The target is an ArnR1-like winged helix-turn-helix domain-containing protein from Sulfolobaceae.

Target sequence: MRISFNKRKRTEYQIMFQILDALSKGPLPKTKLMYKADLTYVVSEKYLPYLQNIGAIKKDKELYYITEKGYEIRNLLETYIRKAEEIKKVLEELKRTIKMKSGDEGVKIKKENKVIKSDR

Starting nanobody, numbered sequentially rather than by an antibody scheme: QVQLQESGGGLVQAGGSLRLSCAASGRIVSIPWMGWFRKAPGKEREFVAAISWDDDETYYADSVKGRFAFSRDNAKNTVYLQMNSLKPEDTAVYYCVAAVTERISSTRPVTKFYWGQGTQVTVSS

All structures and binding effects described here come from computation, not from experiment.

The first mutant, S52R in the binder's CDR2, is predicted to bind better. Serine hydrogen-bonds to the backbone of target K25, where a helix gives way to a loop. Arginine instead bonds to the backbone of target A22 and G26 and lies against K25, G26 and L28. Its reach and hydrogen-bond donors probably suit this helix end well enough to offset the nearby positive charge of target K36. This mutant becomes the parent sequence.

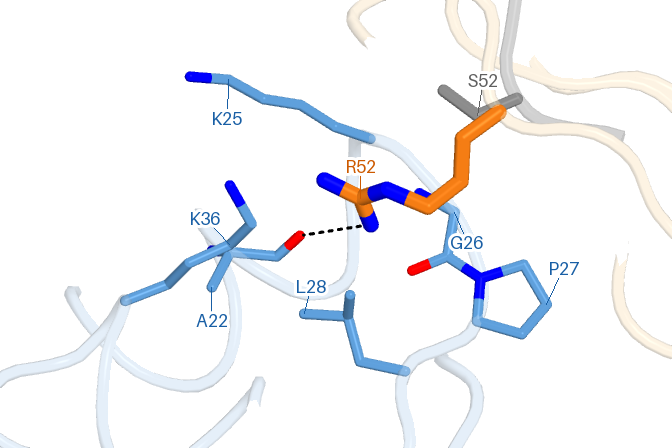
Binder edit S52R, with the old side chain gray, the new one orange, and target residues including A22, K25, G26 and L28 blue. The close-ups each come from a single predicted structure, whose polar contacts are dashed; only those that persist from model to model count as bonds in the text.

W33L/R52N/D54G/T111H, spanning all three CDRs, gives a large predicted loss. In the parent sequence, W33 covers target K25, G26 and P27 and hydrogen-bonds to Y71, while binder D54 grazes target K25 and binder T111 rests on target Y71. The mutant cannot be placed reliably on the target. Shortening both W33 and R52 is a plausible cause, but the four edits cannot be separated.

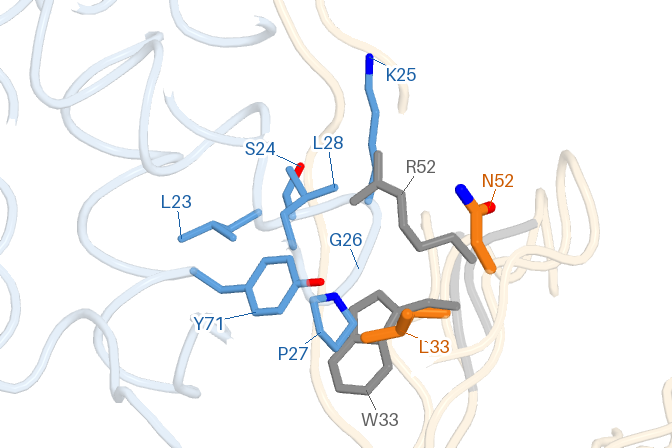
R52N and W33L laid onto the parent's pose, near target K25, G26, P27 and Y71.

With K112R in CDR3, predicted binding is unchanged. Neither lysine nor arginine keeps a steady contact with the target, so exchanging these positive side chains has little to act on. The edit is not kept.

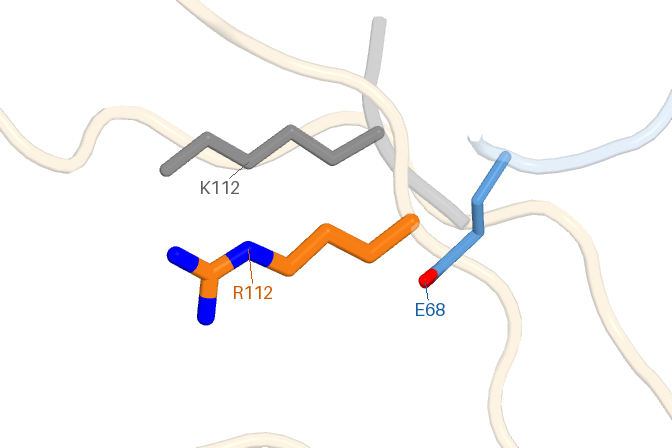
K112R, shown with target E68.

W33I in CDR1 is predicted to bind worse. Of tryptophan's target partners, isoleucine retains only G26, giving up K25, P27 and the hydrogen bond to Y71. Binder R52 gains contact with target K36, and binder W53 forms a backbone hydrogen bond with target K25, but these apparently cannot replace a broad ring lying across the loop.

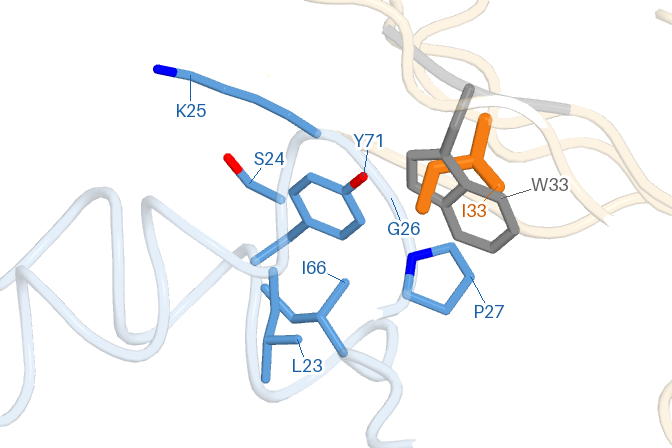
W33I beside target K25, G26, P27 and Y71.

R108N in CDR3 makes no appreciable difference to predicted binding. Neither residue engages the target consistently in this background, which may explain why the positive charge is dispensable. The parent sequence keeps R108.

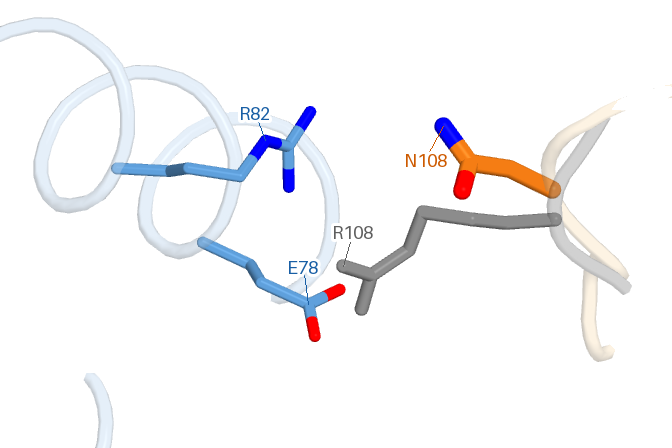
R108N, shown with target E78 and R82.

For W33Y, predicted binding is about the same. Tyrosine loses the hydrogen bond to target Y71 but still covers K25, G26 and P27. Elsewhere, binder F47 trades target D60 for P27 and Y65, and binder R52 meets target K36. Taken with W33I, this suggests that aromatic coverage of the loop matters more than the hydrogen bond. W33 stays.

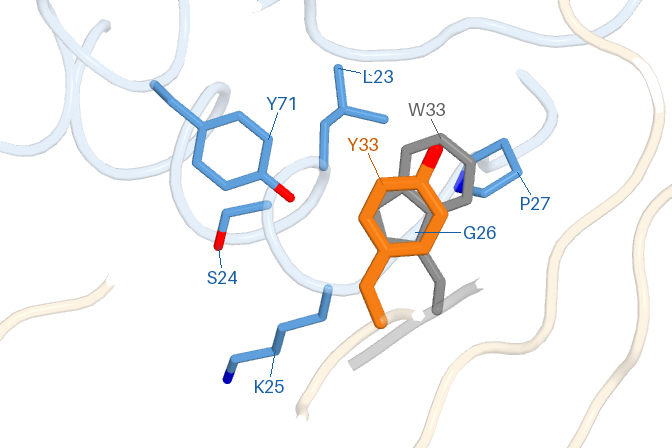
W33Y beside target K25, G26, P27 and Y71.

R52K brings a predicted loss. Lysine keeps the positive charge and still touches target K25 and G26, but lacks the backbone hydrogen bonds and the contact with L28. Charge alone therefore seems insufficient: arginine's flat guanidinium group can donate hydrogen bonds over a wider span than lysine's single amine.

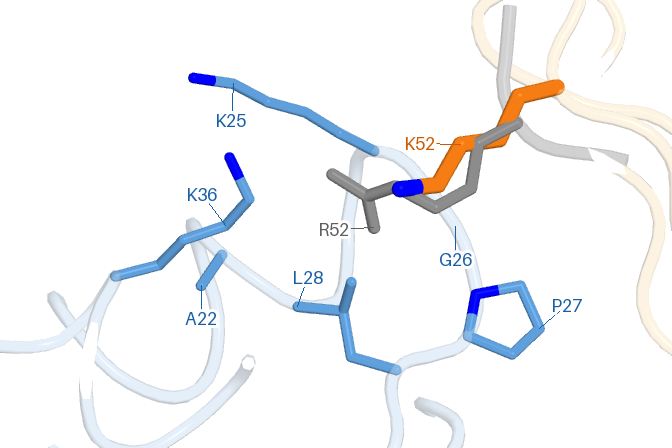
R52K among target A22, K25, G26 and L28.

D55Y in CDR2 leaves predicted binding unchanged. Aspartate only brushes target K36, whereas tyrosine settles against target K25. Meanwhile, the salt bridge between binder E57 and target K32 disappears, so the two effects may cancel. The edit is dropped.

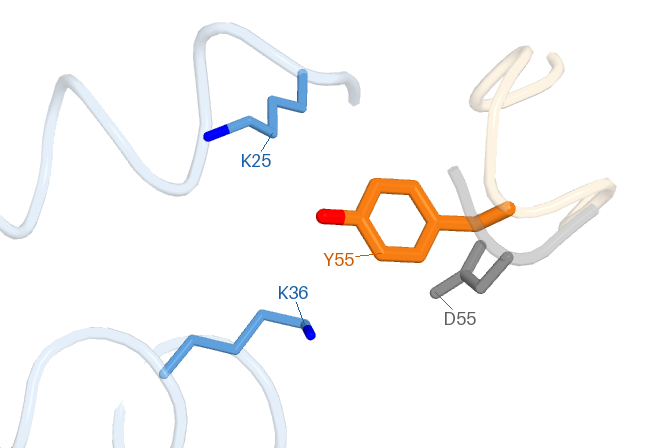
D55Y, shown with target K25 and K36.

The neighboring edit D54I is neutral for predicted binding. Isoleucine turns a glancing contact with target K25 into fuller packing, but binder R52 loses its hydrogen bond to the backbone of target A22. This looks like another even trade, and D54 remains.

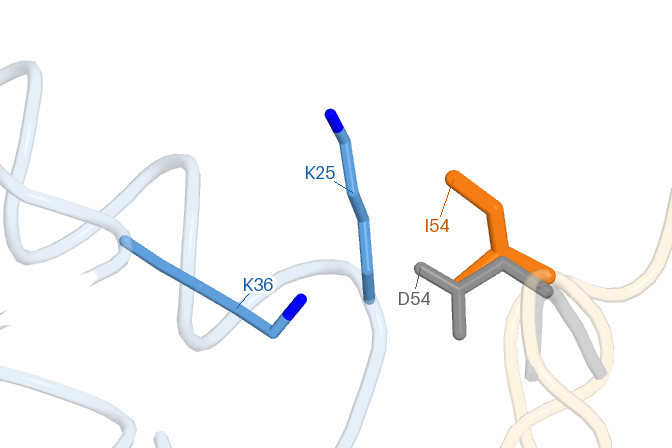
D54I, shown with target K25 and K36.

R52F is predicted to bind far worse. No dependable bound arrangement emerges, so its contacts are unknown. Phenylalanine offers bulk but no side-chain donor for the target's backbone carbonyls, and its rigid ring may fit poorly where arginine can bend.

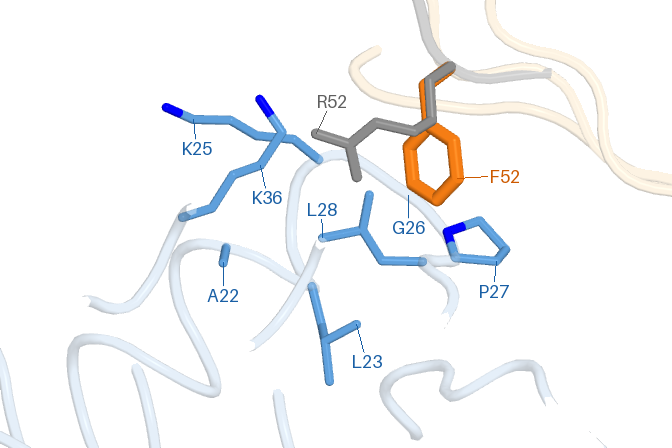
R52F laid onto the parent's pose, near target A22, K25, G26 and L28.

With R52E, predicted binding is sharply reduced. The placement of this mutant is also uncertain. Glutamate cannot replace arginine as a donor, and its negative charge is probably unwelcome among the carbonyl oxygens at the helix end, even with target K25 and K36 nearby.

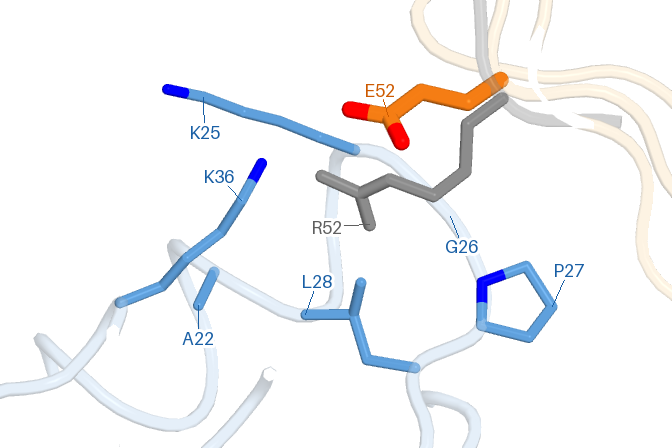
R52E, shown with target A22, K25, G26 and K36.

F113L in CDR3 yields a predicted gain. Phenylalanine lies against target E68 and Y71, while leucine sits against T67 and Y71, and binder R108 now reaches target R82. The smaller, branched side chain may let CDR3 settle more comfortably along this helix, though the contacts alone do not establish why. The parent sequence now carries S52R/F113L.

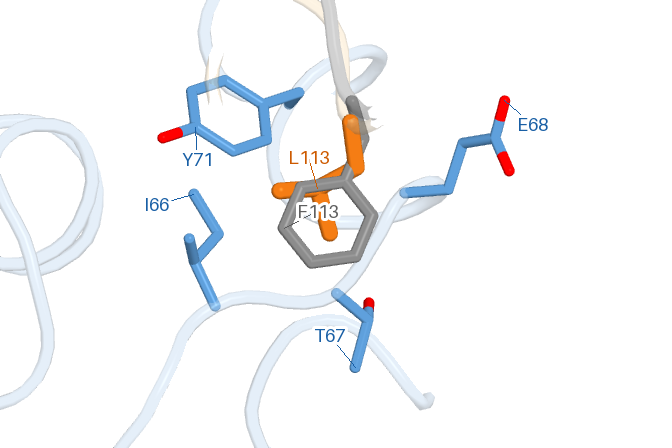
F113L beside target T67, E68 and Y71.

R52S/A99P/S106G/L113F produces a large predicted loss. Binder S52 returns to bonding the backbone of target K25, without arginine's packing. Binder F113 contacts target T67, E68 and Y71, with a backbone hydrogen bond to E68. Elsewhere in CDR3, P99 touches target Y71 as alanine does, and position 106 stays disengaged. Undoing both accepted edits is the likely cause, although proline and glycine may also disturb the loop.

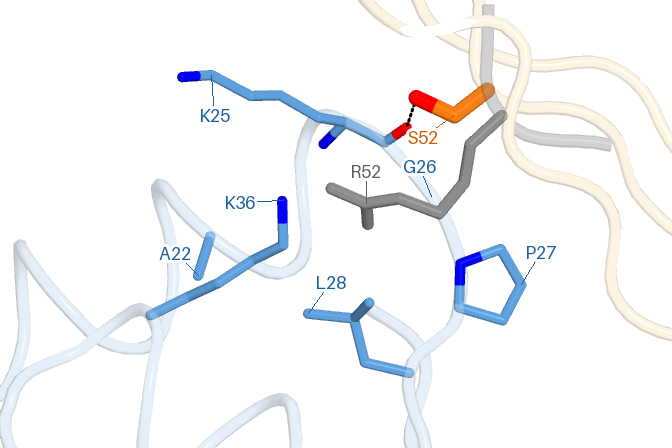
R52S among target A22, K25, G26 and L28.

Predicted binding holds level with I104V in CDR3. Neither side chain has a lasting target contact. Binder A99 slips away from target Y71 at no evident cost, and the parent sequence stands.

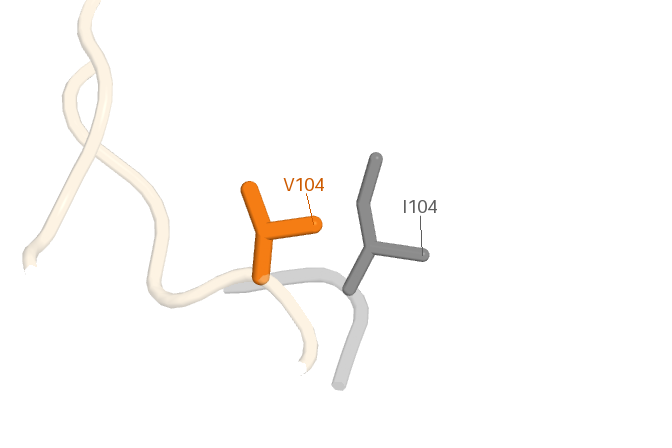
I104V, with no target residue close enough to draw.

W53F/T58I/T111S/K112R improves predicted binding. CDR2 positions 53 and 58 have no stable target contact before or after. In CDR3, S111 preserves threonine's contact with target Y71 and adds a backbone hydrogen bond to target N75, while R112 just skims Y71. Binder Y59 also gains a hydrogen bond to target K32. The new bonds may explain the gain, but no single edit can be credited, and K112R alone is neutral in an earlier parent. All four are kept.

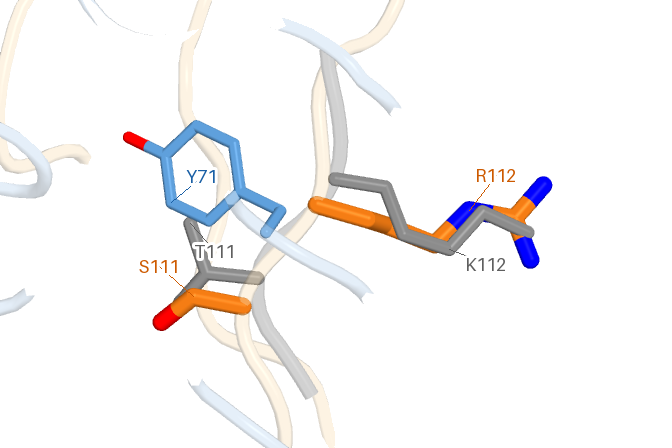
T111S and K112R beside target Y71.

The best design overall is therefore S52R/W53F/T58I/T111S/K112R/F113L. It is predicted to bind far better than the start, with moderate confidence in its modelled interface.

Final sequence: QVQLQESGGGLVQAGGSLRLSCAASGRIVSIPWMGWFRKAPGKEREFVAAIRFDDDEIYYADSVKGRFAFSRDNAKNTVYLQMNSLKPEDTAVYYCVAAVTERISSTRPVSRLYWGQGTQVTVSS

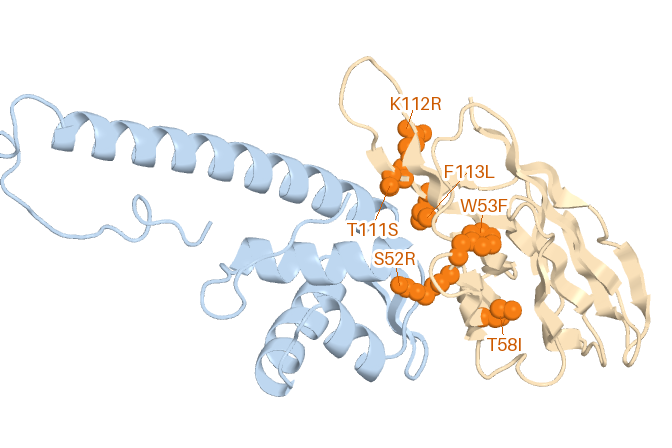
The final complex, with the target pale blue, the binder pale orange, and side chains that differ from the start as orange spheres.

The predictions favor a binder that grips the target's helix end and loop from A22 to L28. Binder position 52 does best with arginine, which combines packing with hydrogen bonds to the target backbone. Position 33 calls for a broad aromatic side chain, either tryptophan or tyrosine. Against the target helix around Y71, leucine is preferred to phenylalanine at binder position 113, while serine at 111 is supported only as part of a combination. Binder E57 and Y59 hold target K32, and framework F37 and F47 cover target Y65 and L63 respectively, although no mutant tests these four positions.

For predicted binding, the choices to avoid are serine, lysine and especially phenylalanine or glutamate at binder position 52, and a smaller aliphatic residue such as isoleucine at 33. Extra packing from positions 54 or 55 brings no predicted benefit when an existing polar contact is lost along with it, and neither do the single edits at positions that lack a steady hold on the target.